Nanobody mutations against a bacterial DUF2513 protein

The target is a bacterial DUF2513 domain-containing protein, or possibly one domain of it. The binding site lies on helices and mixes hydrophobic patches with acidic side chains.

Target sequence: MSKKMLDLVLPRIARVLSRQLKSYRAGRMDDATFSSKFDSILQQHCDWLHKQGYQTVDSSITVHAALIVLSSPGLKAESKRTNLPLEIIEFRAICEAGKDLAQTLEIPASEAIDKLSSLVAFHMK

Starting nanobody (VHH): QVQLAESGGGLVQPGGSLRLSCSASGGFFLLYTMGWYRQAPGKQRELVASILPGIDDLTNYADSVKGRFTISRDNVEKRVYLEMNNLKPEDTAVYYCNAKDVLGEYWGQGTQVTVSS

Predicted starting complex, target first:
Amino acid sequence: MSKKMLDLVLPRIARVLSRQLKSYRAGRMDDATFSSKFDSILQQHCDWLHKQGYQTVDSSITVHAALIVLSSPGLKAESKRTNLPLEIIEFRAICEAGKDLAQTLEIPASEAIDKLSSLVAFHMK
Amino acid sequence: QVQLAESGGGLVQPGGSLRLSCSASGGFFLLYTMGWYRQAPGKQRELVASILPGIDDLTNYADSVKGRFTISRDNVEKRVYLEMNNLKPEDTAVYYCNAKDVLGEYWGQGTQVTVSS
């Protein structure tokens, strides 16, 4: 498994989703259309990763890393609100997502957190 | 900030079925891990089922409910469901809807499920 391909796919997912979210927030699409596009974007990228030989563990982790990256404005706002370093807020987010993923994917929490952290930290700067 | 409202609780006989529903308003529903927890009198709140955001229907169930309960979500209507079949007296509890994202965790008010003859 090559982490390089996951590093290329993650920001594409985040950028495409961010574009749809912006349009949705501006009132240019309704809930049903936004939900359908959201699901379609995730499915297309997961399908492509699976065709490249990645398993559900890696595709799921990549999707969730992209969701954390998509949440970056919220994480930055929380850092300002709490007066805590952004790195701490990001680490908390990674740990919570990783625990959820580990439980569902039946892998060690440390593995899920490490994989998420590697992908998210590279793309959150 | 998301607000959660449960419905569908009630009294049912052993072996019966109920479907719990939770509506979400506010927040980014598509980004939440949605879940159902329950708390019986004198016991700690426990996870019943959860469903992650995204695709592939990544779900988790407590061992005591596997095969009997099904969690699902409707991202268009912003709802999560718990279909409960073959109910047993030990399923009696207050059931809580839970939503969790990267920033926080949110709870509904709870709905009572009572399984008794």

Numbering runs sequentially along each chain, without an antibody scheme, and mutated residues always belong to the binder. All structures and outcomes here are computed, and none is confirmed by experiment. Each mutant is built on and compared with the working design, the best so far.

When Gly54→Arg is introduced, the predicted complex is much weaker. Gly54 in CDR2 only grazes target Leu42, and the mutant has no reliable binding pose. The starting loop may lack room for arginine or depend on glycine's flexibility.

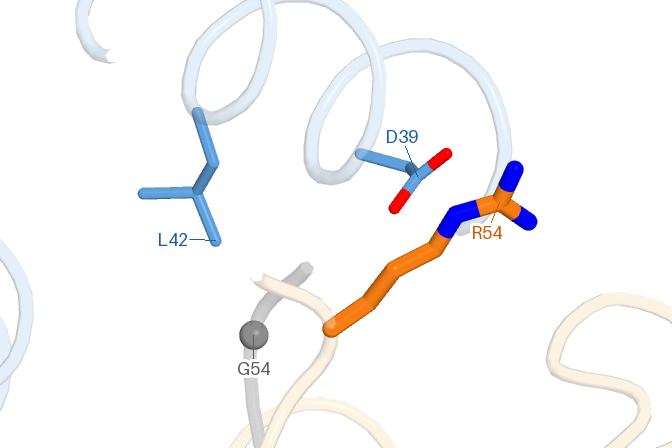
Gly54→Arg near target Asp39 and Leu42, with the old side chain gray, the new one orange and target residues blue. In every panel, a dashed line is a polar contact in that particular model; a bond that most other predictions lack is treated as absent in the text.

If Phe28→Tyr, Thr33→Ser, Asp101→Asn and Leu103→Ile are applied, binding is expected to fall sharply. In CDR1, Phe28 rests against target Leu21 and Arg25, and Thr33 hydrogen-bonds to target Asp100. In CDR3, Leu103 meets target Gly74, Leu75 and Glu78, while Asp101 has no lasting contact. Each change is conservative, yet together they leave the pose uncertain.

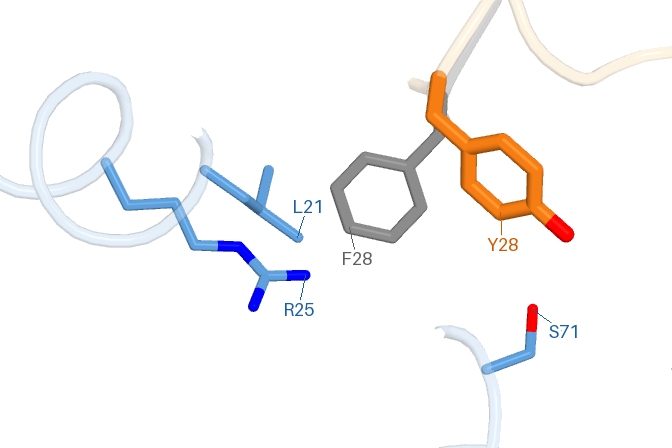
Phe28→Tyr, overlaid on the earlier pose, with target Leu21, Arg25 and Ser71.

The prediction is that Phe28→Tyr, Leu30→Glu, Leu52→Tyr and Ile55→Val greatly weaken binding. Leu30 in CDR1 lies against target Phe34, Ser35 and Phe38, and Leu52 in CDR2 sits among target His64, Asp100, Leu101 and Thr104. The mutant cannot be placed reliably. A charge beside aromatic rings or crowding at position 52 could contribute, but neither is isolated.

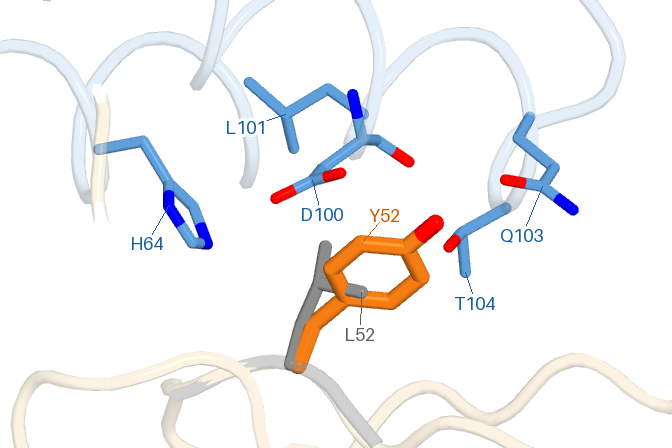
Leu52→Tyr, overlaid on the earlier pose, with target His64, Asp100, Leu101 and Thr104.

Against the working design, the mutant with Phe28→Ile, Gly54→Val, Leu58→Pro and Leu103→Phe ranks far lower for predicted binding. Leu58 in CDR2 touches target Thr104 beforehand, and no clear pose emerges afterward. Valine and proline may constrain CDR2, while the other mutations reshape side chains that contact the target.

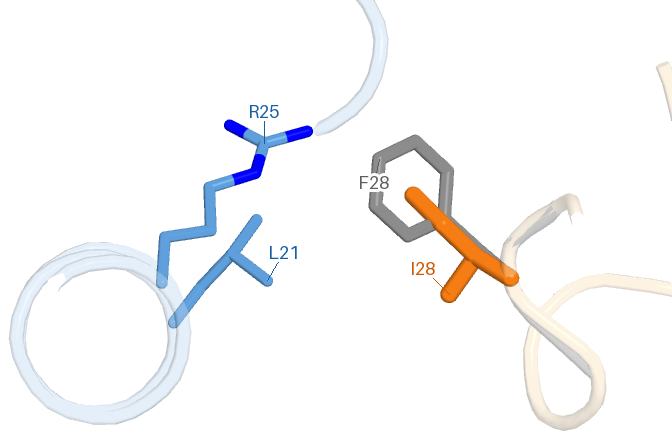
Phe28→Ile, overlaid on the earlier pose, with target Leu21 and Arg25.

The computed affinity of the mutant with Leu52→Gln and Gly54→Arg comes out far behind. Glutamine puts a polar group where leucine lies against target Leu101 and Thr104, and the pose is again unresolved. It does not rescue Arg54 in this background.

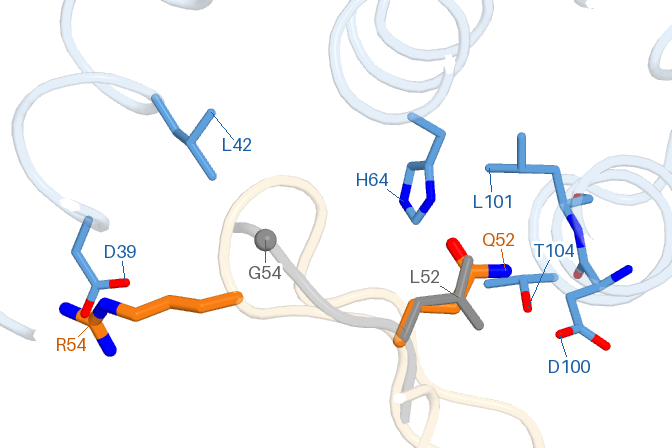
Leu52→Gln and Gly54→Arg, overlaid on the earlier pose, with target Asp39, Leu42, His64, Asp100 and Thr104.

When Pro53→Ile, Ile55→Leu, Leu58→His and Leu103→Gln are introduced, the modelled complex is much weaker. In CDR2, Pro53 contacts target His64 and Leu67, with a backbone hydrogen bond to the histidine, and Ile55 meets target Leu42, Gln43 and Cys46. Losing proline's rigidity or hydrophobic packing may explain why no dependable pose remains. The starting sequence is still the working design.

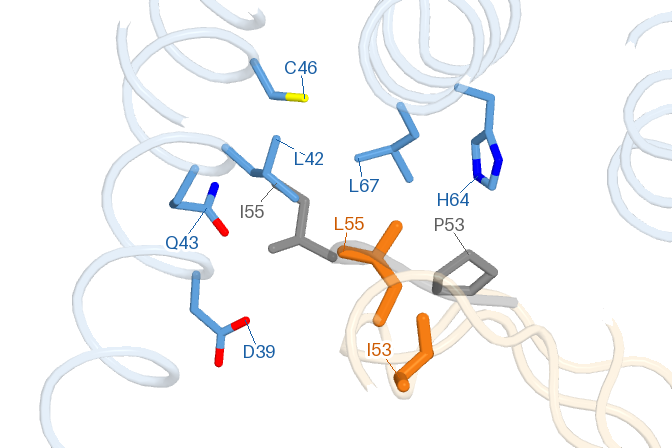
Ile55→Leu and Pro53→Ile, overlaid on the earlier pose, with target Leu42, Gln43, Cys46, His64 and Leu67.

If Phe29→Ala, Thr33→Phe, Leu52→Gln and Asp56→Asn are applied, binding is predicted to go up. The pose shifts, and Ala29 in CDR1 settles against target Phe34 and Phe38, whereas Phe29 has no stable contact. Phe33 leans on target Asp100 in place of threonine's hydrogen bond. Gln52 trades some packing for hydrogen bonds to target Thr104 and the backbone of target Asp100. Asn56 in CDR2 turns a glancing contact with target Gln43 into a backbone hydrogen bond.

Binder Tyr32 also engages target His64, Ala97 and Asp100, while binder Phe28, Leu30 and Pro53 lose some packing. Better polar pairing may help, though no single mutation can take the credit. All four enter the working design.

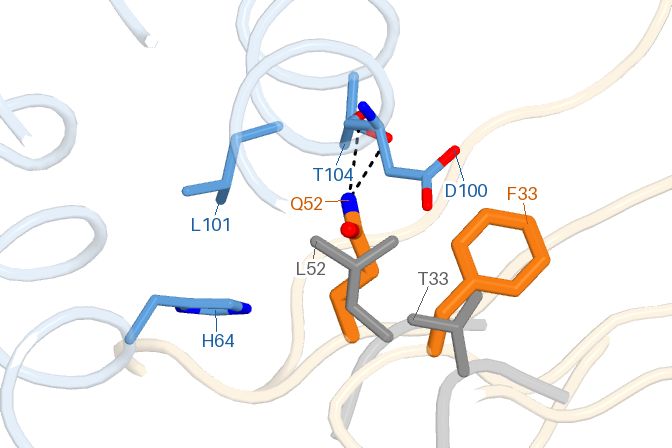
Leu52→Gln and Thr33→Phe with target His64, Asp100, Leu101 and Thr104.

The expectation is that Tyr32→Phe, Phe33→Met, Gly54→Asp and Leu103→Ala weaken binding severely. Phenylalanine lacks the hydroxyl that Tyr32 can offer target Asp100, and alanine has less reach toward target Gly74 and Leu75. Aspartate brings negative charge to an acidic site, replacing a glycine whose backbone bonds to target Gln43. With no trustworthy pose, any of these may be responsible.

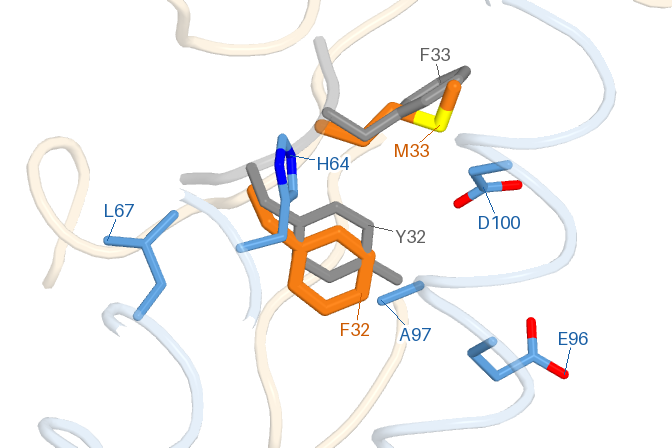
Tyr32→Phe and Phe33→Met with target His64, Glu96, Ala97 and Asp100.

Compared with the working design, the mutant with Leu30→Glu and Leu31→Ala ranks far lower for predicted binding. Glu30 exchanges packing against target Phe38 for a salt bridge with target Arg25. Binder Ala29 also leaves that ring, and binder Gln52 and Gly54 lose hydrogen bonds to target Asp100 and Gln43, respectively. Position 31 makes no consistent contact before or after.

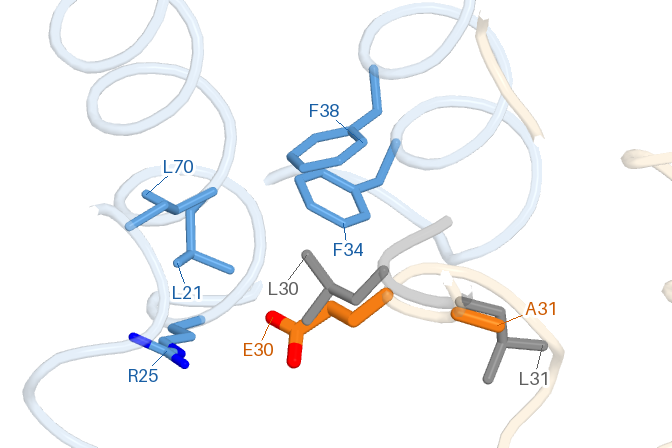
Leu30→Glu and Leu31→Ala with target Arg25, Phe34 and Phe38.

The modelled affinity of Leu30→Glu alone comes out behind the working design. The same salt bridge forms, and binder positions 29 and 30 again lose target Phe38, suggesting that covering this ring is worth more than the charge pair. The drop is smaller with Leu31 present, perhaps because it supports the loop. Both leucines stay.

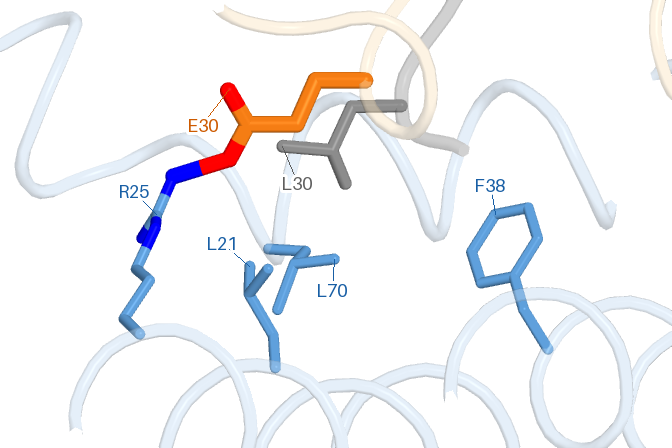
Leu30→Glu with target Leu21, Arg25, Phe38 and Leu70.

When Gly54→Arg and Leu58→Gly are introduced, the predicted complex is tighter. Arg54 gives up glycine's backbone bond to target Gln43, forms a salt bridge with target Asp39 and lies along target Leu42, Val63 and His64. That mixed surface suits a long side chain with a positive tip. Position 58 releases target Leu105, while binder Ile55 moves from target His50 onto target Leu101, Thr104 and Leu105. Binder Tyr32 loses its hydrogen bond to target Asp100.

Arginine here is very costly in the starting design, so its effect evidently depends on context, perhaps the shifted pose or flexibility from Gly58. Both mutations are kept.

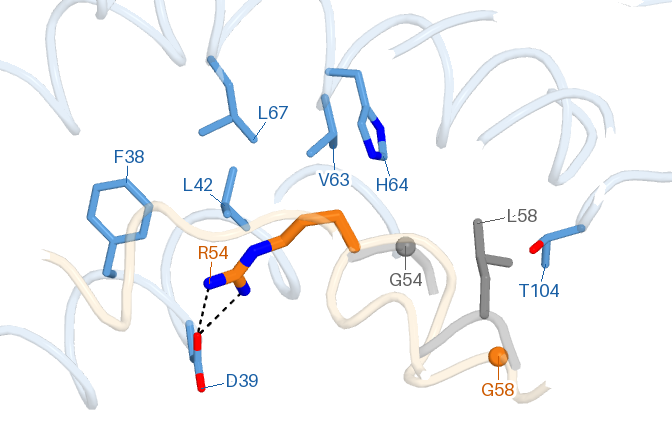
Gly54→Arg and Leu58→Gly with target Asp39, Leu42, Val63, His64 and Thr104.

If Ile55→Val is applied, binding is expected to rise. Valine keeps target Thr104 and Leu105 and exchanges target Leu101 for target Ser60. The shorter branched side chain may fit this patch more comfortably, and it joins the working design.

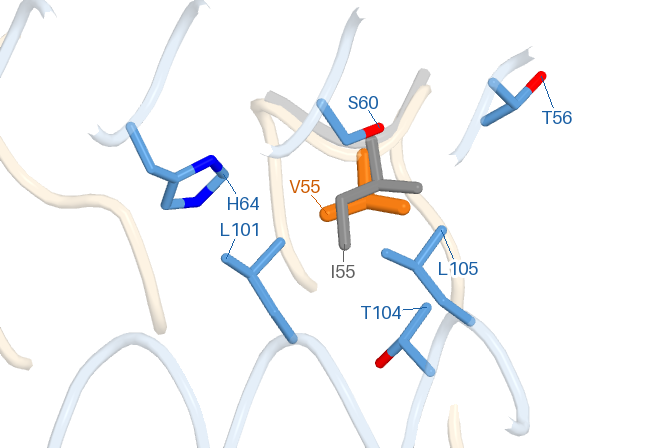
Ile55→Val with target Ser60, Leu101, Thr104 and Leu105.

The prediction is that Tyr32→His and Val102→Gln greatly weaken binding. Tyr32 lies against target His64, Ala97 and Asp100 and bonds to the alanine's backbone. Val102 in CDR3 occupies a largely hydrophobic patch of target Leu67, Ile68, Ser71 and Leu75. The mutant has no settled pose, and either more polar replacement could disrupt this packing.

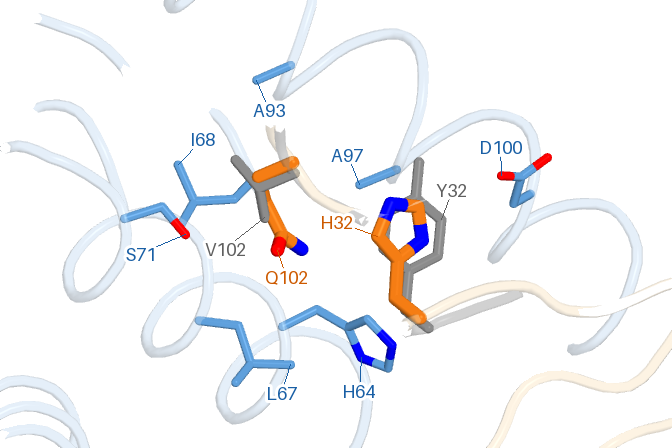
Val102→Gln and Tyr32→His with target His64, Leu67, Ile68, Ser71, Ala97 and Asp100.

Set against the working design, the Phe33→Asn mutant ranks far lower for computed binding. The ring that rests on target Asp100 is gone, and the pose becomes uncertain. That contact alone hardly explains so large an effect, so Phe33 may also brace nearby binder residues in the shifted pose.

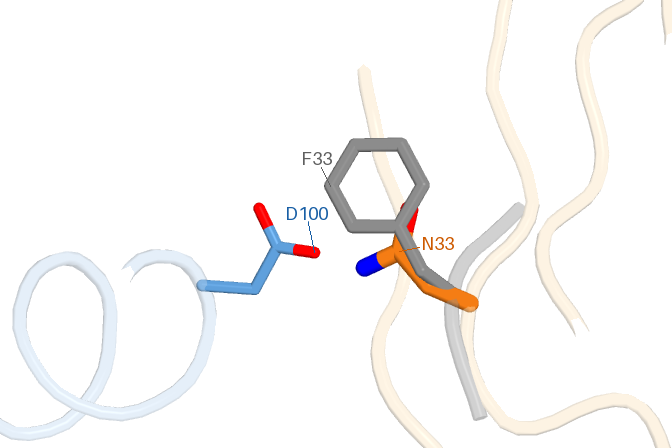
Phe33→Asn, overlaid on the earlier pose, with target Asp100.

The predicted affinity of the mutant with Gln52→Lys and Val102→Tyr comes out far behind. Lysine might be attracted to target Asp100 but cannot reproduce glutamine's hydrogen-bonding pattern, and tyrosine may be too large for valine's patch. No reliable pose distinguishes these explanations, and neither mutation is kept.

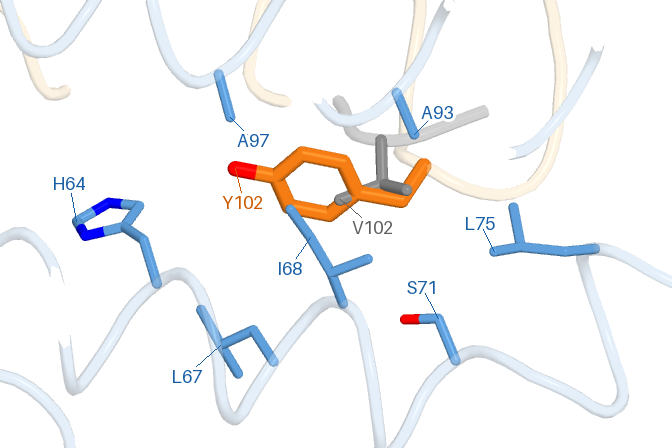
Val102→Tyr with target Leu67, Ile68, Ser71 and Leu75.

The best design carries Phe29→Ala, Thr33→Phe, Leu52→Gln, Gly54→Arg, Ile55→Val, Asp56→Asn and Leu58→Gly. Its predicted binding is far better than that of the start, and its interface is modelled with confidence.

Final sequence: QVQLAESGGGLVQPGGSLRLSCSASGGFALLYFMGWYRQAPGKQRELVASIQPRVNDGTNYADSVKGRFTISRDNVEKRVYLEMNNLKPEDTAVYYCNAKDVLGEYWGQGTQVTVSS

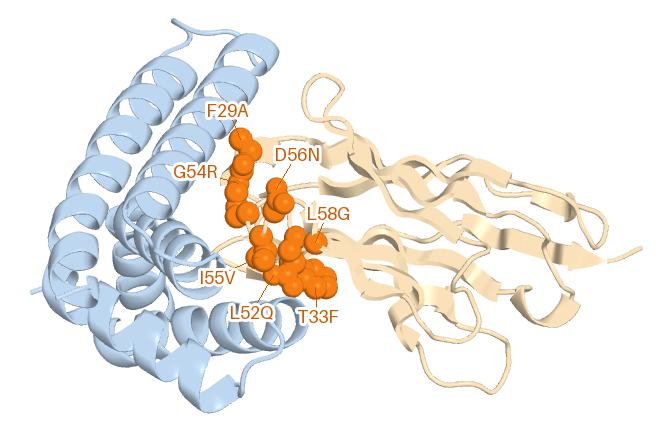
The final complex, with the target pale blue, the binder pale orange and side chains that differ from the start as orange spheres.

The predictions favor a binder that covers this target's hydrophobic patches with aliphatic side chains: Ala29 and Leu30 at target Phe38, Val55 at target Thr104 and Leu105, and Val102 and Leu103 around target Leu75. Near target Asp100, they favor aromatic rings at binder positions 32 and 33 and a hydrogen-bonding glutamine at 52. Positive side chains meet the acidic residues, with binder Arg54 at target Asp39 (favored in the shifted pose alongside Gly58), and the unmutated binder Lys78 and Lys100 at target Asp31 and the target Glu96 and Asp100 pair, respectively.

They disfavor glutamate at binder position 30, even with its salt bridge, and asparagine at 33. Less certainly, since the evidence comes from combined mutations, they also argue against trimming binder Leu31 or placing a polar or bulky side chain at binder position 102.